Designing a minibinder against a cyanobacterial ABC transporter protein

The target is a branched-chain amino acid ABC transporter ATP-binding protein from Cyanobacteriota, or possibly one domain of it. The site comprises its proline-rich N-terminal stretch and nearby helices and loops.

Target sequence: MEVPPPPSITPRQMNLLRVVASMAWSDGELATEEVNVMLDQFSRLFAKQEQQQQELQQELRDYLMQNIPLEELIPKLETQPERELVLILGYEVINSSSRTPDEPKINPDEAAAYQKLLDLLNLPSEVVERLEVEMDNPSDSKAQLIETITRKLGEFIHK

Starting minibinder, 66 residues: SPPPPRSLGWYQLSDDELYADIERRLGKSPLSRAIIAAIKSGDFDALRELWRNNPEFREWWRELNQ

Predicted structure:
Amino acid sequence: MEVPPPPSITPRQMNLLRVVASMAWSDGELATEEVNVMLDQFSRLFAKQEQQQQELQQELRDYLMQNIPLEELIPKLETQPERELVLILGYEVINSSSRTPDEPKINPDEAAAYQKLLDLLNLPSEVVERLEVEMDNPSDSKAQLIETITRKLGEFIHK
Amino acid sequence: SPPPPRSLGWYQLSDDELYADIERRLGKSPLSRAIIAAIKSGDFDALRELWRNNPEFREWWRELNQ
């Protein structure tokens, strides 16, 4: 009654979701409707029951509204595989926001955002070089970006 | 009575803090080991079953999330 039963997500997994959602919202420049779609998709990765999905969505939404900076969130990522995933997803988010036919492949603002993310993640340089070989082409739309983020997050969580 | 929490205290802990708090409250017991094992394996059905069947777990859960 006062406190719901244990959710279908660990604290570490929630922190990963918070990092990914915060990056996607701010650097991906998602509108409110796109944030809602993303949170619905994220919640379905962890819970099958609608009430649990709604509770997770609300938890994430309330967290995003606090506008906590990535500098506070990223150090809480406890494992290197989580930090590697965040780099991959961050690259895709950062580079999708300015994709137009007229723009250079990498503009200065995207390069600066990516370098800041690298500094926060503090991954070994050989790891970064390996991951950069495997990075996908940027998404063509916000919907495609959300689908790509959700798929890679699900593959990480479930496999 | 206090209002229900919007954000569970569960979400405020690192893995190390979570396991330490379980052992602090429930001891190094078969129950605490089962809870920690369920969390580490992601077996949330088992975790909820432990919560349903163990009053000590439910009391710890309430304290953590108040």

All structures and binding outcomes described here are computed rather than measured. Each variant is made from the best design so far, initially the starting design, and every substitution is in the binder.

1. How should the S7E and F57R variant rank against the starting design in predicted binding? Far below it. The binder's loop residue S7 originally hydrogen-bonds to target E59, while helical F57 grazes target P6. The variant cannot be placed reliably on the target. Repulsion between two glutamates is plausible, but the effects of the substitutions cannot be separated.

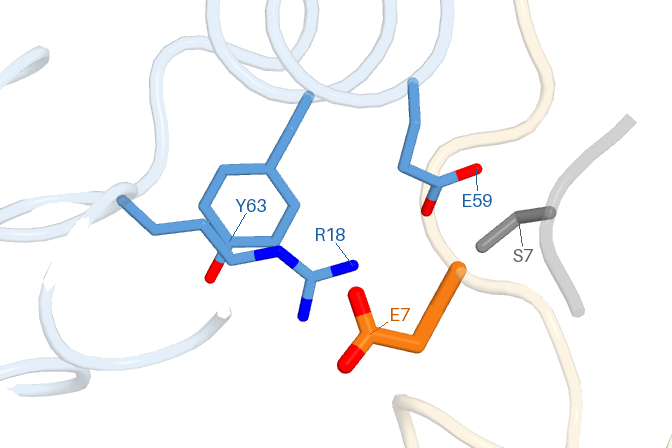
S7E is overlaid on the earlier pose near target R18, E59 and Y63, with the old side chain gray, the new one orange and target residues blue. In every panel, a dashed line is a polar contact in that particular model; the text goes by what most predictions agree on, which may be fewer bonds.

2. Do F44R and W51Y do anything to predicted binding? Yes, they weaken it greatly. In the binder's fourth helix, F44 rests against target S8, I9 and T10, and W51 against target P5 and P6. No dependable arrangement emerges after the change. Adding a charge and shrinking a ring may both spoil this packing.

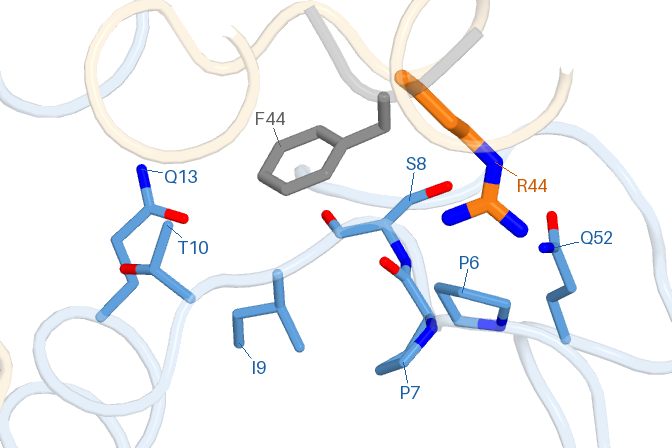
F44R is overlaid on the earlier pose near target S8, I9 and T10.

3. Does F44H improve the binder's predicted affinity? No, it drops sharply, and the binder's placement becomes uncertain. Histidine keeps a ring but is smaller and more polar than phenylalanine, which suggests that covering target S8, I9 and T10 takes a large nonpolar face.

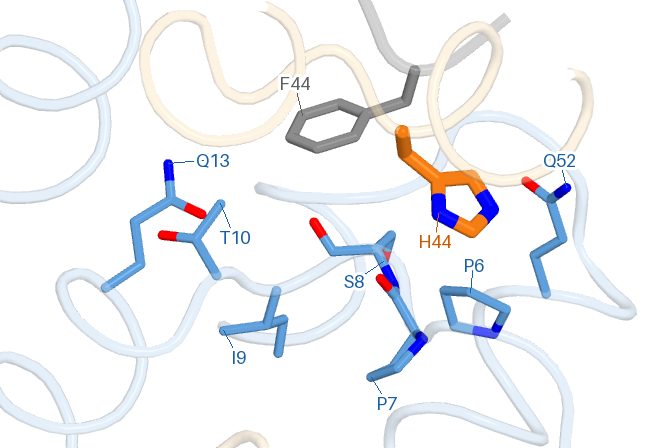
F44H is shown with target S8, I9, T10 and Q13.

4. Where does S7I rank against the best design so far in modelled binding? Far below it. Isoleucine cannot reproduce the serine's side-chain hydrogen bond to target E59, and no trustworthy complex is predicted. It may give up that bond without supplying useful packing in return.

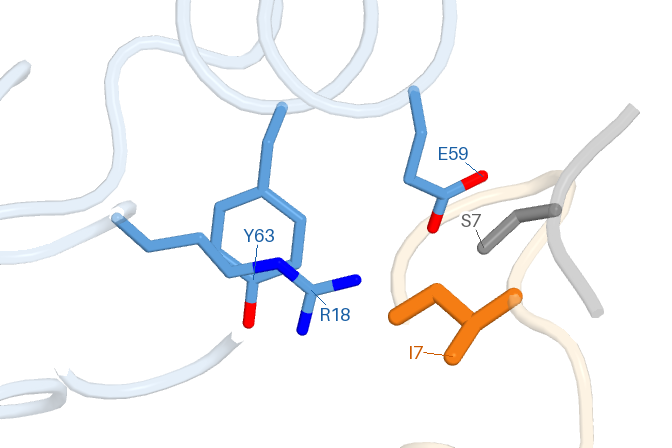
S7I is shown with target R18, E59 and Y63.

5. Do R6E and L8I change predicted binding at all? Yes, they weaken it severely, leaving the binding geometry unresolved. Beforehand, the binder's loop residue R6 brushes target E59 and D62, while L8, in the first helix, lies against target P4 and P7. The acidic patch may repel glutamate, or isoleucine's branching may fit the prolines poorly.

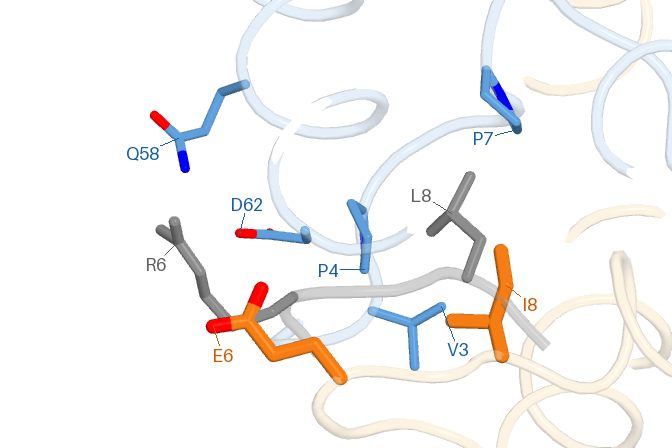
L8I and R6E are shown with target P4, P7, Q58 and D62.

6. Is Y11H expected to improve affinity? No, a steep drop is predicted. From the binder's first helix, Y11 spans target P7, I9, M14 and E59. The histidine variant has no reliable placement, perhaps because its smaller, more polar ring cannot cover this largely hydrophobic patch.

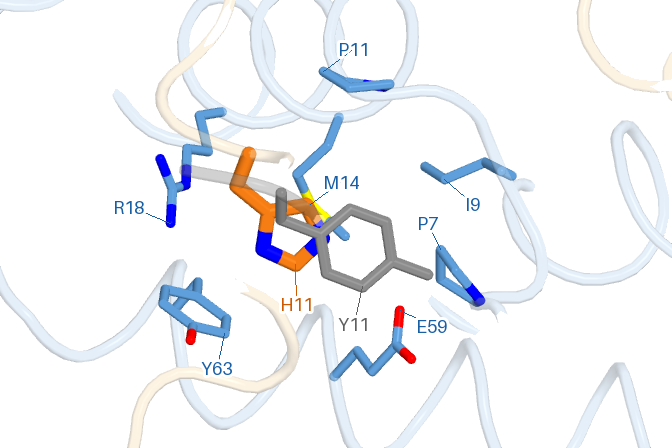
Y11H is shown with target P7, I9, M14 and E59.

7. How does the L8H and D15S variant compare with the best design so far in predicted binding? It ranks lower. Binder H8 loses leucine's packing against target P4 and P7 and only skims target Y63. In the binder's second helix, S15 replaces a like-charge approach to target E78 with a hydrogen bond, but forfeits the salt bridge to target R12. Binder R48 also trades some contact with target P6 and S8 for a salt bridge to target E55. The losses apparently outweigh the gains.

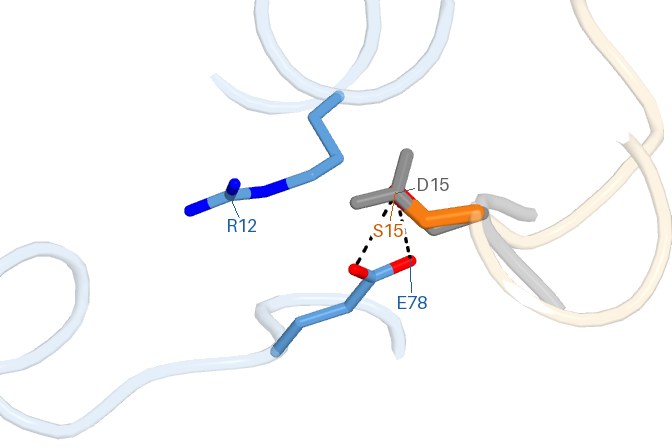
D15S is shown with target R12 and E78.

8. Do R6W and R62K have any effect on computed binding? Yes, it becomes much weaker. Binder W6 meets target P4, while K62, in the last helix, only grazes target V3, as arginine does. Contacts form with target Y63 and E55, but binder S7 and Y11 let go of target E59, and binder R48 loses its hydrogen bond to target S8. These indirect losses may explain the result.

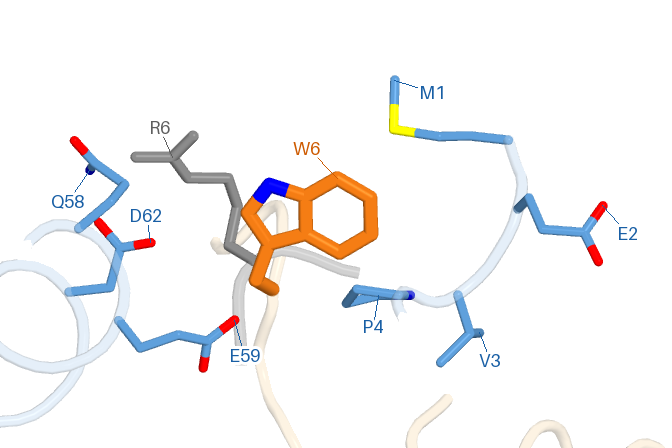
R6W is shown with target P4, E59 and D62.

9. Does D15Y raise predicted affinity? No, it falls a long way, and the model cannot settle where the binder sits. Tyrosine removes the charge that pairs with target R12 and may be too bulky beside target R12 and E78.

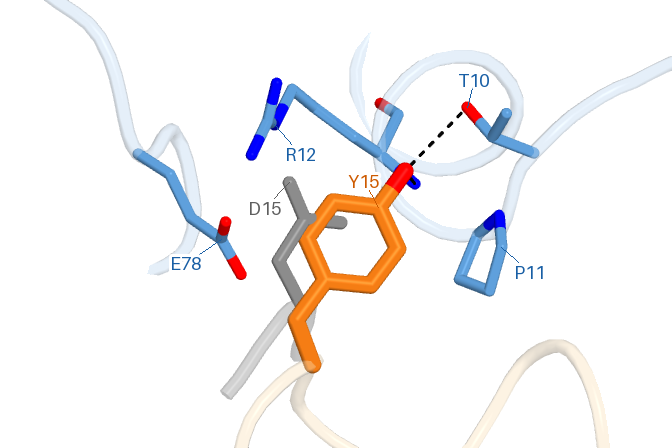
D15Y is shown with target T10, P11, R12 and E78.

10. Where should Y11L stand against the best design so far in predicted binding? Far beneath it, with no credible docking arrangement. Leucine is hydrophobic but lacks tyrosine's reach, flat ring and hydroxyl. Together with Y11H, this suggests that spanning target P7, I9, M14 and E59 takes more than hydrophobicity or a small ring.

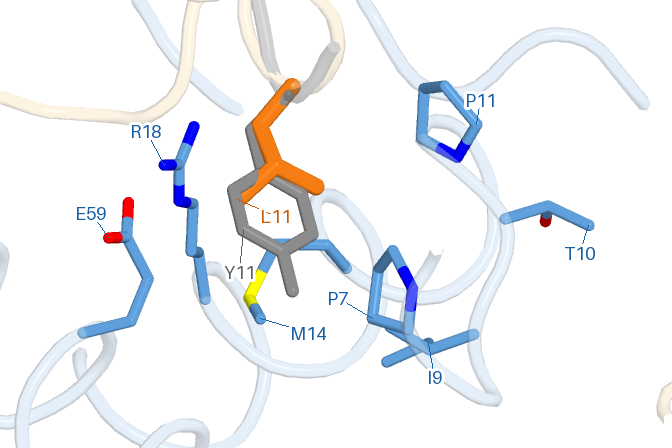
Y11L is overlaid on the earlier pose near target P7, I9, M14 and E59.

11. Does D15Q make any difference to modelled binding? Yes, it weakens it. Glutamine stays against target R12 and adds a hydrogen bond to target T10, but the salt bridge disappears. Binder S7 and Y11 also exchange contacts with target E59 for target Y63. A neutral polar group seems an incomplete replacement for aspartate's charge.

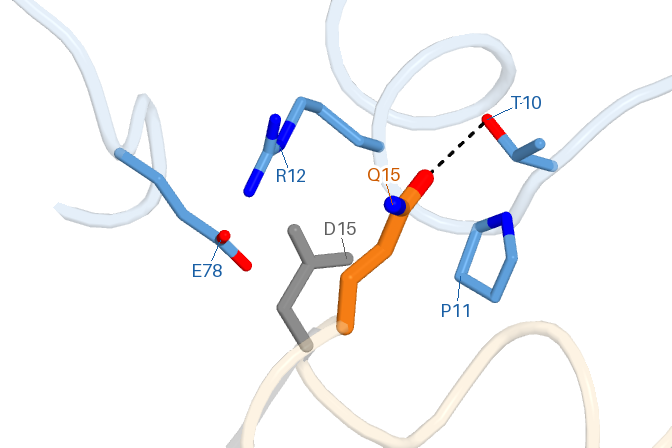
D15Q is shown with target T10, R12 and E78.

12. Can R48L improve predicted affinity? No, it drops heavily. From the binder's fourth helix, R48 hydrogen-bonds to target S8 and the backbone of target P6. Leucine makes only glancing contact with target P5, P6 and Q52. Although target Y63 gains contacts, packing is lost at target V3, P4 and E59, so arginine may help hold this pose together.

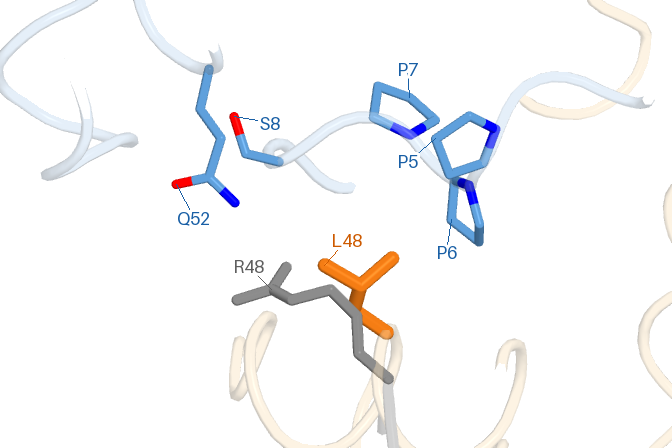
R48L is shown with target P5, P6, S8 and Q52.

13. How should the S7W and W61L variant rank against the best design so far in predicted binding? Above it, and both substitutions are carried forward. Binder W7 exchanges serine's hydrogen bond for packing across target P4, P6, P7 and E59. In the binder's last helix, L61 retains contact with target V3 and P6, but loses target P5, P7 and a hydrogen bond to the target P4 backbone. The pose shifts: binder L8 leaves the prolines, and binder P5 and Y11 meet target Y63. Aromatic faces suit proline rings, so W7 may take over part of the role of binder W61, though neither substitution is tested alone.

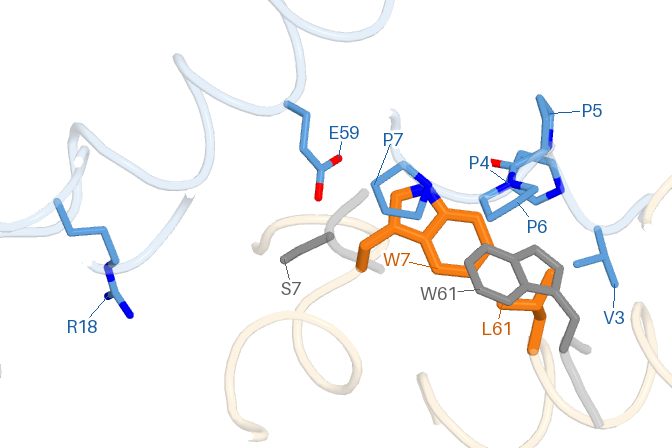
W61L and S7W are shown with target V3, P4, P6, P7 and E59.

14. Do F44L and L61K alter the predicted binding of this new design? Yes, they weaken it greatly. Binder L44 keeps phenylalanine's contact with target S8 and adds target Q52. Binder K61 leaves target V3 but hydrogen-bonds to the target P4 backbone. Elsewhere, binder R6 reaches target R18, I68 and E72, while binder W7 loses target P4 and P7 and binder P5 loses target Y63. Disrupted loop packing may be the cost, and either substitution could cause it.

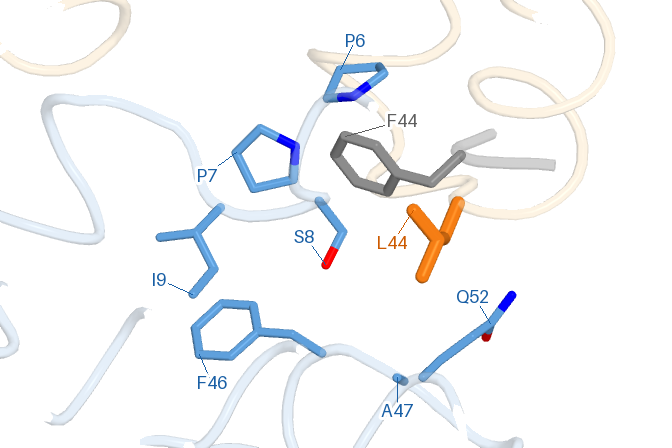
F44L is shown with target S8, I9 and Q52.

15. Would D15I and R62M improve computed affinity? No, it declines steeply. In the shifted pose, binder D15 lies against target R12 and hydrogen-bonds to its backbone, whereas isoleucine simply rests on target T10. Binder M62 preserves arginine's contact with target V3. The lost polar anchor is a likely cause, consistent with the other substitutions at position 15, although R62M may contribute.

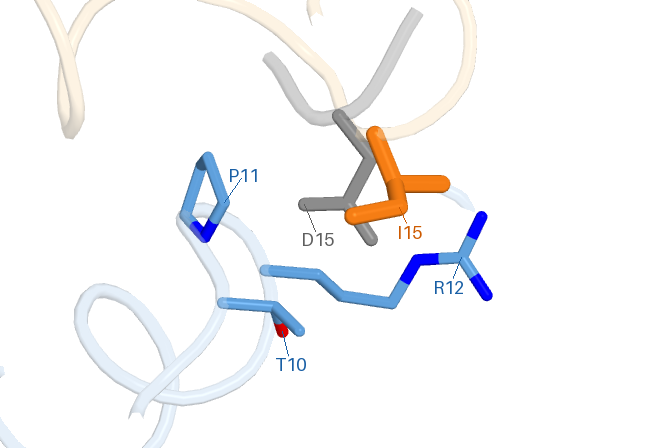
D15I is shown with target T10, P11 and R12.

16. Where does R48P rank against the best design so far in predicted binding? Above it, so the substitution is kept. Here binder R48 lies against target P5 and Q52 and forms a salt bridge with target E55, while proline merely brushes Q52. Binder R6, however, gains packing against target Q58 and backbone hydrogen bonds to target D62 and Y63. The local contacts do not explain the improvement. Arginine may be more dispensable than in the R48L variant because its hydrogen bonds to target P6 and S8 are already gone.

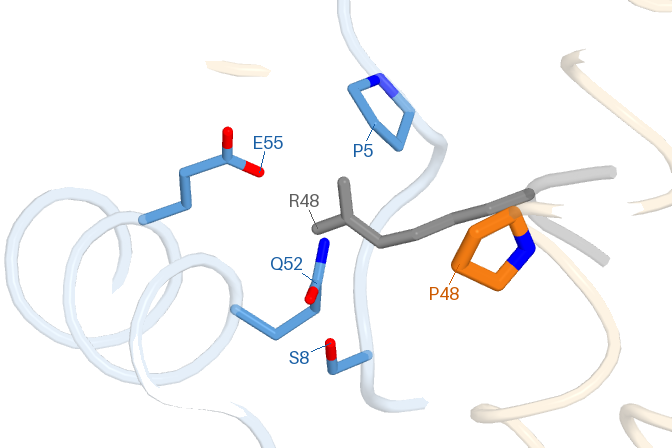
R48P is shown with target P5, S8, Q52 and E55.

The best design overall carries S7W, R48P and W61L. Its predicted binding is far better than that of the starting design, and its interface is modelled with confidence.

Final sequence: SPPPPRWLGWYQLSDDELYADIERRLGKSPLSRAIIAAIKSGDFDALPELWRNNPEFREWLRELNQ

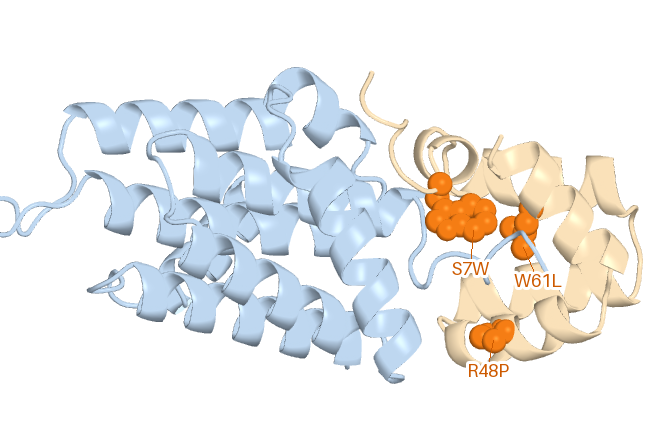
The final complex shows the target in pale blue and the binder in pale orange, with the S7W, R48P and W61L side chains as orange spheres.

Against this target, the predictions favor aromatic coverage of the proline-rich stretch and the residues just after it. Binder W7, W10 and W51 cover the prolines, supported by nonpolar L47, F57 and L61, with W7 and L61 favored as a pair. Binder F44 covers target S8 to T10, and binder Y11 reaches across target P7, I9 and M14 to hydrogen-bond with E59.

Around this core, the predictions favor complementary charges: binder D15 with target R12, binder R6 with target D62, and binder R62 with target E2. The evidence is strongest for D15, the only one of these changed alone. Binder position 48 appears to depend on context, with arginine preferred to leucine in the starting pose and proline to arginine in the shifted one. The predictions argue against smaller or more polar side chains at binder positions 11 and 44, isoleucine at 7, and loss of the charge at 15, especially to a bulky or hydrophobic residue. More tentatively, they discourage acidic residues at binder positions 6 and 7, near target E59 and D62.